A helical minibinder against a DUF3168 domain-containing protein

The surface that the binder covers is a face of beta strands, bordered by loops, on a DUF3168 domain-containing protein from Hyphomicrobiales. The starting binder, 90 residues long, lays two helices across this face and runs its N-terminal loop along one edge. None of the binders discussed here has been made or assayed, so all structures and effects on binding are computed.

Target sequence: MPSTETSIWLALRGQVESLVLDPIHAVSYPNEAFTPPTDDTGPMPYLVVTHLPNTTNRPFIGSDDEQQFQGILQIAVMSKPNQDSSVAVEYAGQVADHFATGLILKNGSARVRITKRADISQGFAQNGLWMTPVSIQYLSFN

Starting binder: DDDEDISDNPEALQRVRDRQYQHLLGHLQDWLQRNMDEVDAESDDDSDEARRRRRRQKRQLRRQFRQNKRQMRRQVIRMMRRWLRLARAA

Folding the sequences together gives this model.
């Protein structure tokens, strides 16, 4: 039986795996080999996933209360440079829509709730890519 | 707009990293406030015992907040290193 932490991550990852953008964005997952996609004209867009769990200790240890597991799923949208600013924002918005407020994700006994609309950060450029971070806040009681 | 491109620009990199950290810190601060409010809402009991229990709970929440804050600073650094490494590999 997977641990609670594993089940929470797998629930979040499953939701990422069901995300379909047009064009298709390849996805880099933590600790997995990834080659950024390219075609004949240069870099292609992709997503970079980072899981940022917070410490799970509860200040009410010794009660019958469930433990609170909470944190952030960060998805960075990597886009081509020199496009209208709405292009990257639209992809980031679709990521946010895919993790809609109130959504409940399940894996095994884990139930993971998306607790608010994802925050879309100001984009910036690096090495010929435009980067737009999207931060998804979640909560799970187990 | 001098912090919109962080290629070979350590000052711009630092500004973007600080912005990401402050953004994520905001979420952690909201978490702390919600849990503090829950502690205060949990009981109408005005006894000395209840007051001491609520103070202990709040101290524990603040310790947890500080631990998460330190971890988050390291996490942002690692996360941004990965973003930049992948961008360079393309």
């Amino acid at each position: 039986m997977p641990s609670t932490e594993t089940s929470i991550w797998l629930a979040l990852r499953g939701q990422v795996e069901s995300l379909v953008l047009d064009p298709i964005h390849a996805v880099s997952y933590p600790n997995e080999a990834f080659t950024p996609p390219t075609d004949d004209t240069g870099p292609m867009p992709y997503l970079v996933v980072t899981h940022l769990p917070n410490t799970t200790n509860r200040p009410f240890i010794g009660s019958d209360d469930e433990q609170q597991f909470q944190g952030i799923l960060q998805i960075a949208v990597m886009s081509k440079p020199n496009q209208d600013s709405s292009v990257a924002v639209e992809y980031a918005g679709q990521v946010a829509d895919h993790f809609a407020t109130g959504l409940i994700l399940k894996n095994g006994s884990a139930r993971v709730r998306i607790t608010k609309r994802a925050d879309i950060s100001q984009g910036f450029a690096q090495n010929g890519l435009w980067m737009t971070p999207v931060s998804i806040q979640y909560l799970s009681f187990n | 707009d001098d912090d919109e491109d962080i290629s070979d620009n350590p000052e711009a990199l630092q500004r973007v990293r600080d912005r990401q950290y402050q953004h994520l810190l905001g979420h952690l601060q909201d978490w702390l406030q919600r849990n503090m409010d829950e502690v205060d809402a949990e009981s109408d009991d005005d006894s000395d015992e209840a007051r001491r229990r609520r103070r202990r709970q709040k101290r524990q929440l603040r310790r947890q907040f500080r631990q998460n804050k330190r971890q988050m600073r390291r996490q942002v650094i690692r996360m941004m290193r990965r973003w930049l490494r992948l961008a360079r590999a393309a």

Each step applies a set of changes to the running best, initially the starting binder, and is compared with it.

For the Arg19Lys/Asn68Trp/Arg88Ile/Ala89Val variant, the predicted strength of binding persists. In the second helix, Asn68 hydrogen-bonds to target Thr55, whereas tryptophan gives up those bonds and rests against target Asn54, Gln70 and Gly71. The other new side chains only graze the target. Added packing may offset the lost polar contacts, and the starting binder stays.

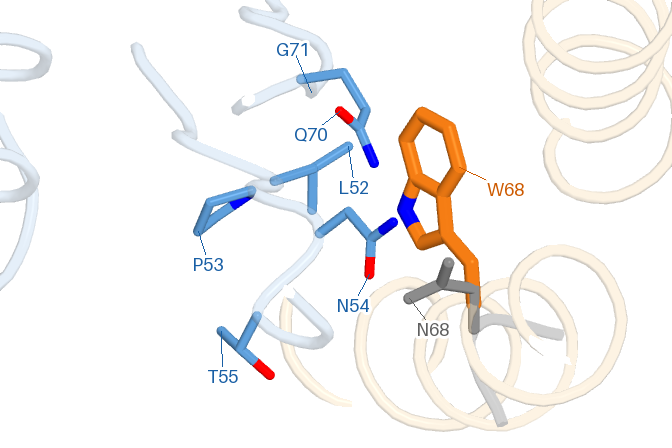
Asn68Trp near target Asn54, Thr55, Gln70 and Gly71, with the old side chain gray, the new one orange and target residues blue. Only one of the repeated predictions is pictured each time, with dashes for its possible hydrogen bonds; the description keeps to bonds found in a majority of the models.

As long as Gln20Lys/Leu61Val is included, the binder is expected to underperform the running best by a wide margin. Gln20, in the first helix, hydrogen-bonds to target Ser121 and lies against Pro133, while binder Leu61 hardly reaches the target. The variant cannot be placed reliably, so its contacts are unknown. A positive charge in the partly nonpolar site of Gln20 is a plausible but unproven cause.

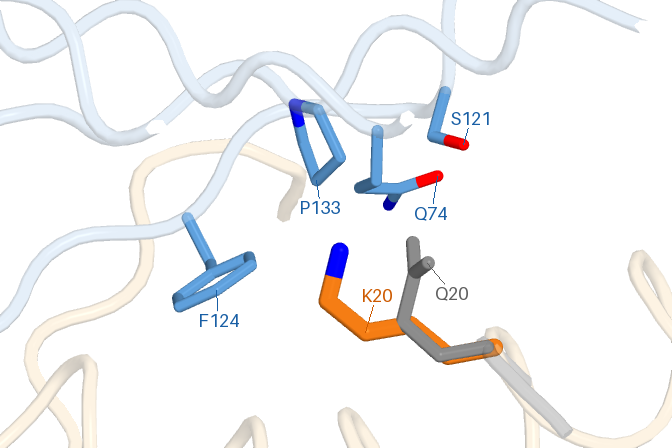
Gln20Lys, overlaid on the earlier pose, near target Gln74, Ser121, Phe124 and Pro133.

With Leu61Met/Met72Leu installed, the binder is predicted to prove equivalent. The original side chains, both in the second helix, merely brush target Pro59 and Asn54, and neither replacement keeps a lasting contact. Exchanging similar hydrophobic residues at this margin seems to matter little.

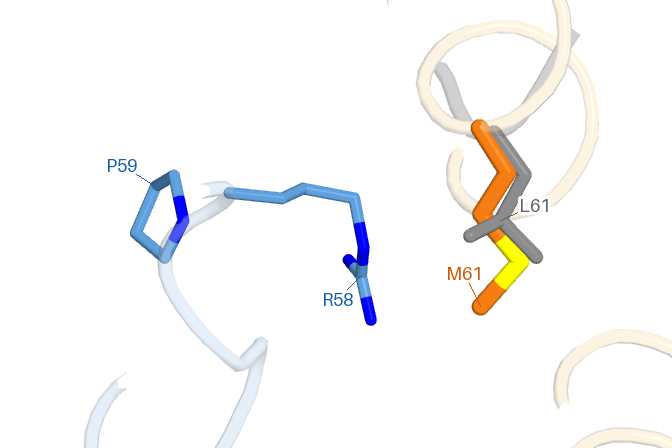
Leu61Met near target Arg58 and Pro59.

If His23Thr/Gln75Arg were made, modelled binding would probably be improved. Thr23 lies against target Asp119, as the histidine does. In the second helix, Arg75 retains the glutamine's packing on target Leu52 and adds hydrogen bonds to Asn54 and the backbone of Pro53, a bond that binder Gln71 relinquishes. Arginine's long stem and polar tip plausibly suit this strand end, although neither change is tried alone. Both are carried into the new running best.

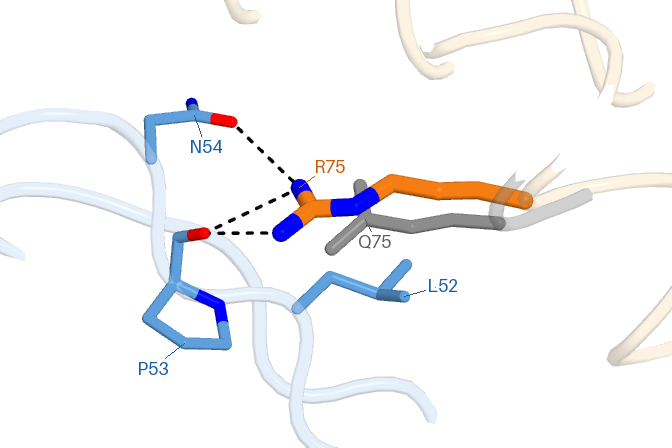
Gln75Arg with target Leu52, Pro53 and Asn54.

For the Glu4Met/Trp31Met/Leu84Ala/Ala89Gln variant, the computed strength of binding grows. In the N-terminal loop, Met4 keeps the backbone hydrogen bond to target Ala125 and adds packing on Trp130. In the first helix, Met31 loses tryptophan's hydrogen bond to target Gln68 but fits against Gln70, Gly71 and Gln137, and binder Asn35 gains a bond to Gln70.

Ala84 trades packing on target Gln126 for a backbone hydrogen bond to Asn127, and Gln89 stays on target Pro36. The flexible methionines may fit their sites more closely, but credit cannot be divided. All four changes join the running best.

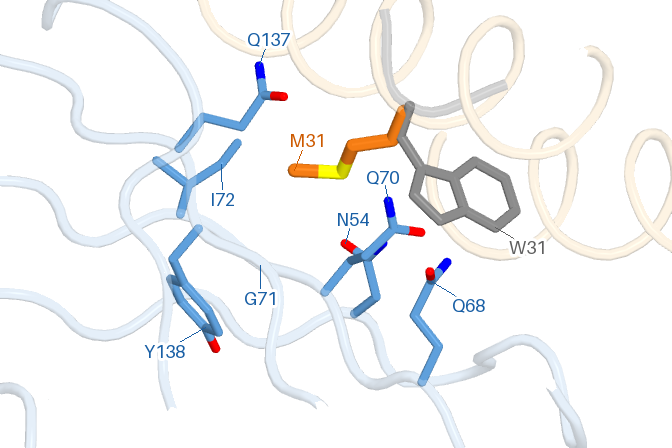
Trp31Met among target Gln68, Gln70, Gly71 and Gln137.

As long as Val39Ile/Leu61Met is included, the binder is expected to track the running best closely. Position 39, in the first helix, has no persistent contact with either side chain. Met61 now reaches target Arg58, but this peripheral contact brings no evident benefit, and the pair is set aside.

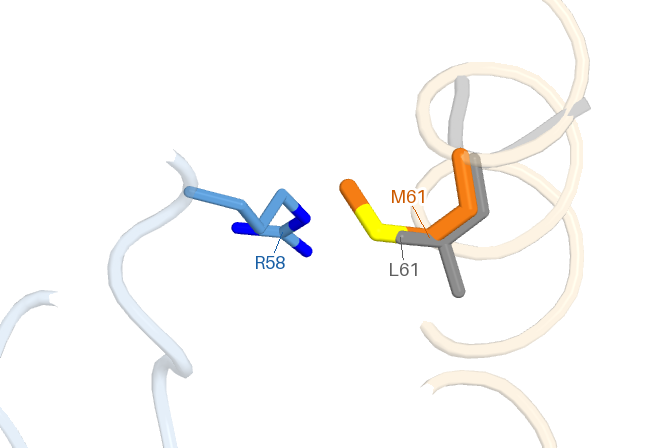
Leu61Met beside target Arg58.

With Glu38Val/Gln89His installed, the model again yields an equivalent binder. Val38 finds target Phe60, where the glutamate only skims nearby residues. At the end of the second helix, His89 loosens the contact that glutamine makes with target Pro36. The small gain and loss may cancel.

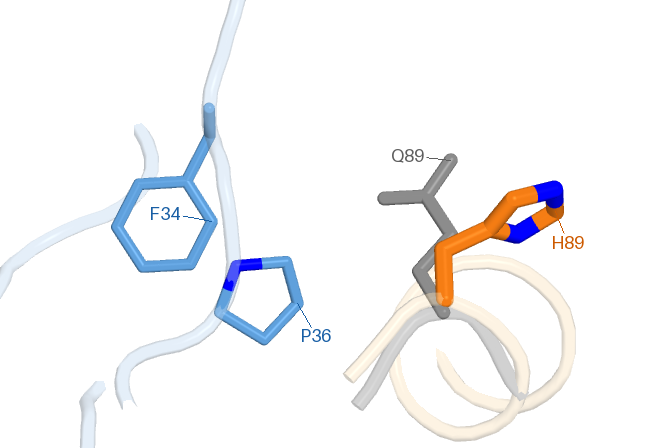
Gln89His near target Phe34 and Pro36.

If Ser7Lys/Met31Ser were made, predicted binding would probably be compromised. Lys7 loses the loop serine's hydrogen bond to the backbone of target Asn127. Ser31 bonds to target Gln70 but seems too short to reproduce methionine's packing on Gln70, Gly71 and Gln137. The bonds from binder His27 to target Asp119 and from binder Asn35 to target Gln70 also disappear. Either change could be responsible, and neither is kept.

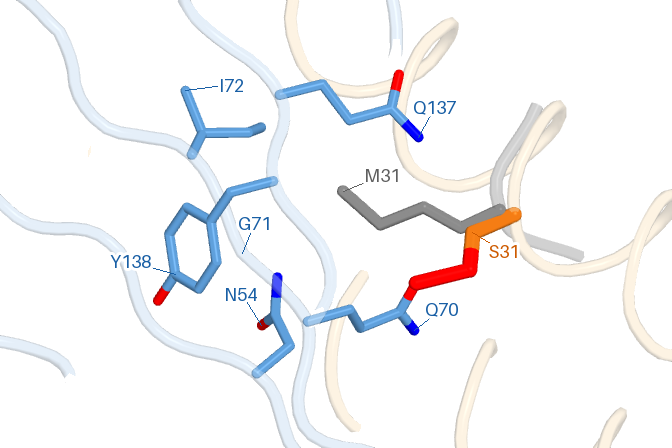
Met31Ser with target Gln70, Gly71 and Gln137.

For the Met4Val/Gln20Leu/His27Phe/Arg88Lys variant, the computed strength of binding shrinks. Val4 loses hold of target Ala125 and Trp130, and Leu20 cannot make the hydrogen bond that glutamine now forms with target Gln74. In the first helix, Phe27 still packs on the target, but lacks the ring nitrogens through which histidine bonds to Asp119 and Gln137. Lys88 stays against target Asn127. The combined loss of polar contacts is a likely explanation, and the running best stands.

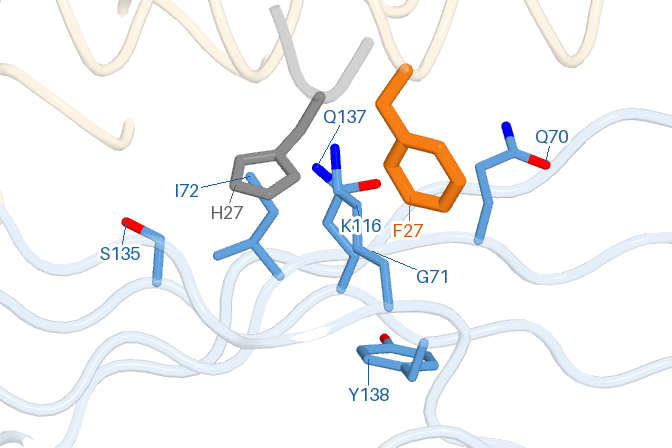
His27Phe among target Gln70, Gly71, Lys116 and Gln137.

As long as Asp30Thr/Ala90Ile is included, the binder is predicted to keep pace with the running best. Thr30 forfeits the aspartate's salt bridge from the first helix to target Lys116. At the C-terminus, Ile90 settles against target Pro36, Thr38, Pro43 and Leu129, a largely nonpolar patch that alanine scarcely reaches. This could be a trade, or both sites could be minor.

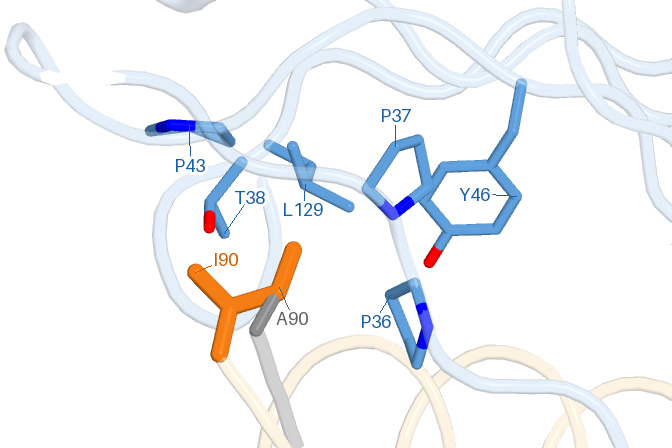
Ala90Ile against target Pro36, Thr38, Pro43 and Leu129.

With Asp30Leu/Leu61Phe installed, the binder is expected to be no better or worse. Leu30 replaces the salt bridge with packing on target Lys116, and Phe61 only brushes target Gln68. The bridge thus appears dispensable, perhaps because exposed charges are already well solvated.

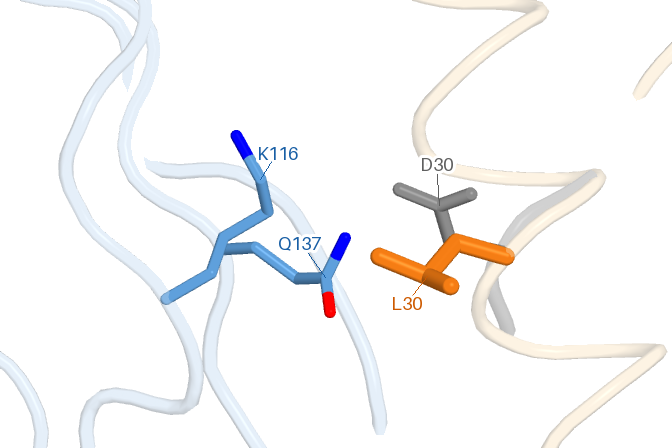
Asp30Leu with target Lys116 and Gln137.

If Glu42Leu/Met79Tyr were made, modelled binding would probably be unaffected. Leu42 exchanges a hydrogen bond to the backbone of target Gly62 for packing on Phe60. In the second helix, Tyr79 keeps methionine's contacts with target Thr50 and Gln74, reaches Leu52 and hydrogen-bonds to Gln74. Binder His27 meanwhile bonds to target Ser135 in place of Asp119. The contacts do not explain why the richer fit brings no gain.

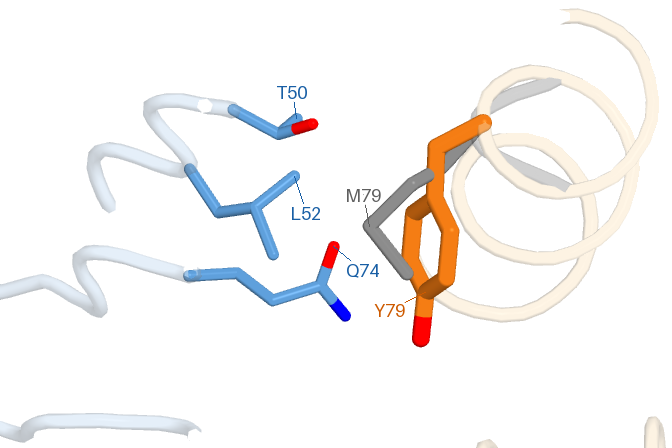
Met79Tyr with target Thr50, Leu52 and Gln74.

For the Asp3Leu/Val39Ile/Leu86Ile/Ala90Lys variant, predicted binding holds steady. Late in the second helix, Ile86 extends leucine's contact with target Val48 to Phe34, Pro36 and Tyr46, and Ile39 reaches target Ile61. Leu3 and Lys90 make only glancing contact. Binder Met4 and Ala84 lose their backbone hydrogen bonds, which may offset the added hydrophobic packing.

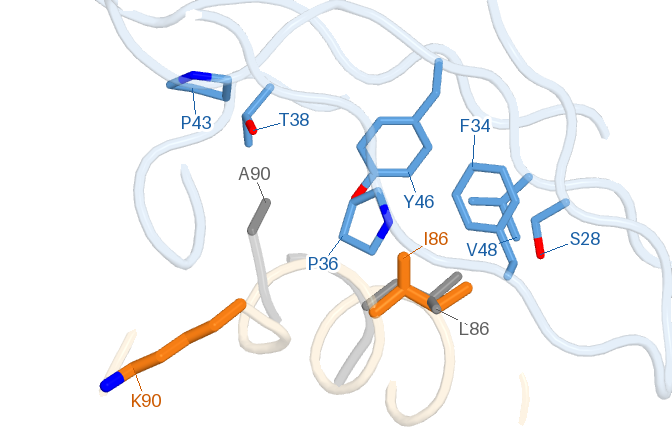
Leu86Ile/Ala90Lys near target Phe34, Pro36, Thr38, Tyr46 and Val48.

As long as Gln67Leu/Ala84Thr is included, the binder is expected to match the running best. Leu67, in the second helix, abandons glutamine's contact with target Thr56. Thr84 packs against and hydrogen-bonds to target Gln126, replacing alanine's backbone bond to Asn127. This target loop seems to accept either arrangement.

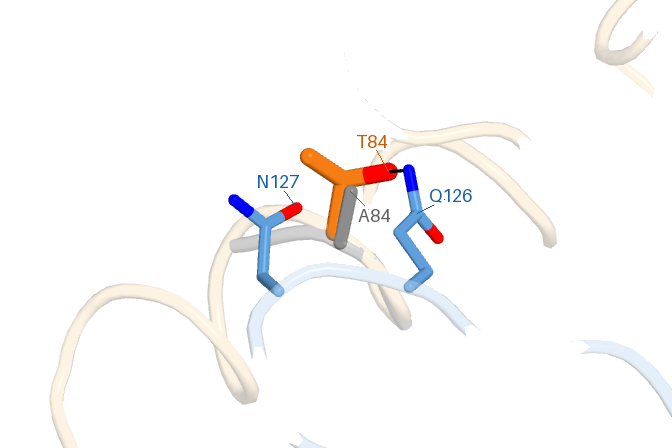
Ala84Thr beside target Gln126 and Asn127.

With Val16Leu/Arg34Phe/Glu42Arg/Leu61Ala installed, the prediction is for a comparable binder. Along the first helix, Leu16 stays on target Phe124, Phe34 swaps arginine's contacts with target Thr115 and Gln137 for packing on Leu139, and Arg42 trades the bond to target Gly62 for a salt bridge with Glu66. Ala61, like the leucine, has no stable partner. These exchanges appear to balance.

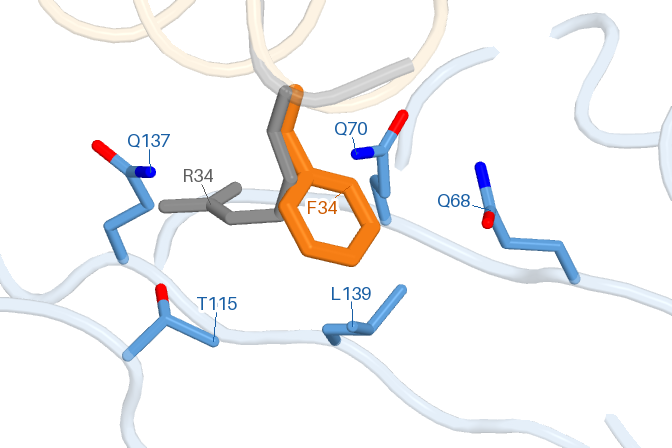
Arg34Phe near target Thr115, Gln137 and Leu139.

If Ile6Val/Asn35Asp/Glu42Ala/Arg88Ala were made, computed binding would probably be unchanged. In the N-terminal loop, Val6 preserves isoleucine's packing on target Phe124 and Gln126 and its backbone bond to Ala125. Asp35 bonds to target Gln70 but no longer to Gln68, while Ala42 and Ala88 largely withdraw from target Gly62 and Asn127. The lost contacts seem to contribute little.

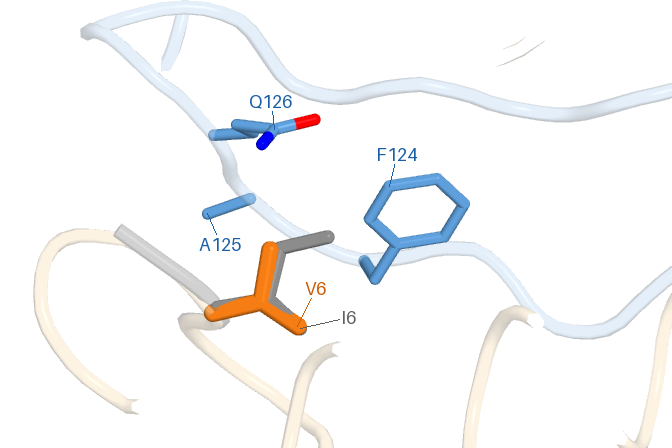
Ile6Val along target Phe124, Ala125 and Gln126.

For the Ile6Val/Met31Gln variant, the predicted strength of binding persists. Val6 again reproduces the loop contacts. Gln31 packs on target Gln70 and Gln137, as methionine does, and hydrogen-bonds to Asn54 and the backbone of Gly71. Since glutamine resembles methionine in length, reach may matter more here than hydrophobicity. The running best is retained.

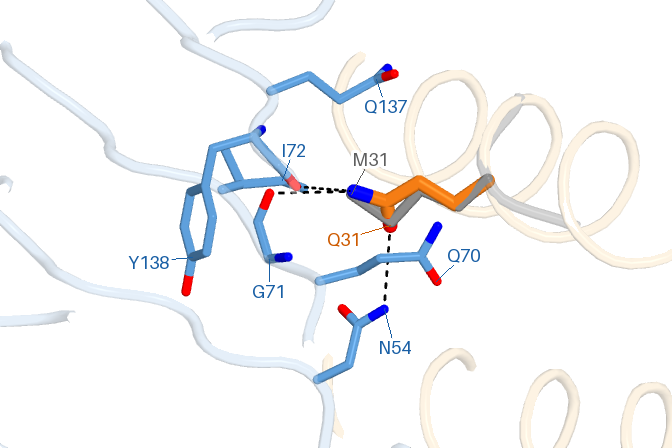
Met31Gln among target Asn54, Gln70, Gly71 and Gln137.

The best design overall therefore carries Glu4Met/His23Thr/Trp31Met/Gln75Arg/Leu84Ala/Ala89Gln. It is predicted to bind better than the starting binder, with a confidently modelled interface.

Final binder: DDDMDISDNPEALQRVRDRQYQTLLGHLQDMLQRNMDEVDAESDDDSDEARRRRRRQKRQLRRQFRQNKRQMRRRVIRMMRRWARLARQA

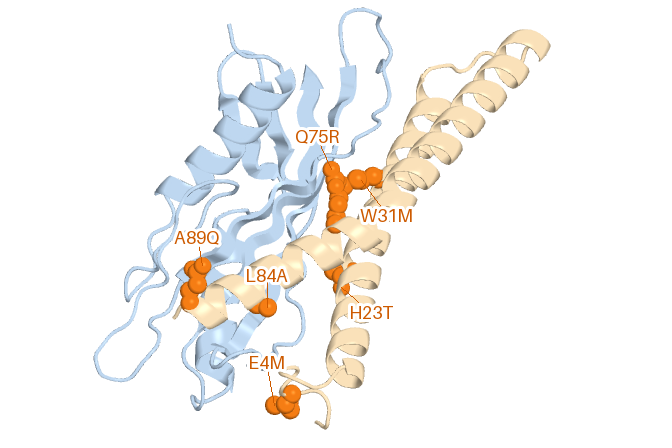
The final complex, with the target pale blue, the binder pale orange and side chains that differ from the start as orange spheres.

The predictions favor a binder that combines hydrophobic packing on the strands with hydrogen bonds along their borders. Binder Trp83 covers target Val48, Ala76, Met78, Phe124, Met131 and Pro133, while binder Arg82 bonds to target Ser28, Tyr29, Val49 and Thr50. Neither is varied, so their importance is inferred from contacts alone. The N-terminal loop pairs with the backbone of target Ala125, supported by methionine at binder position 4 and isoleucine or valine at 6.

On the helices, the favored residues are glutamine at 20 and histidine at 27, both able to hydrogen-bond, a flexible methionine or glutamine at 31, and arginine at 75, reaching the backbone of target Pro53. Binder positions 30, 39, 42, 61 and 88 are tolerant, and extra contacts there bring no clear predicted gain. The changes to avoid are those that remove hydrogen bonds or packing at positions 4, 7, 20, 27 and 31, above all lysine at 20, although each is implicated only in combination with other changes.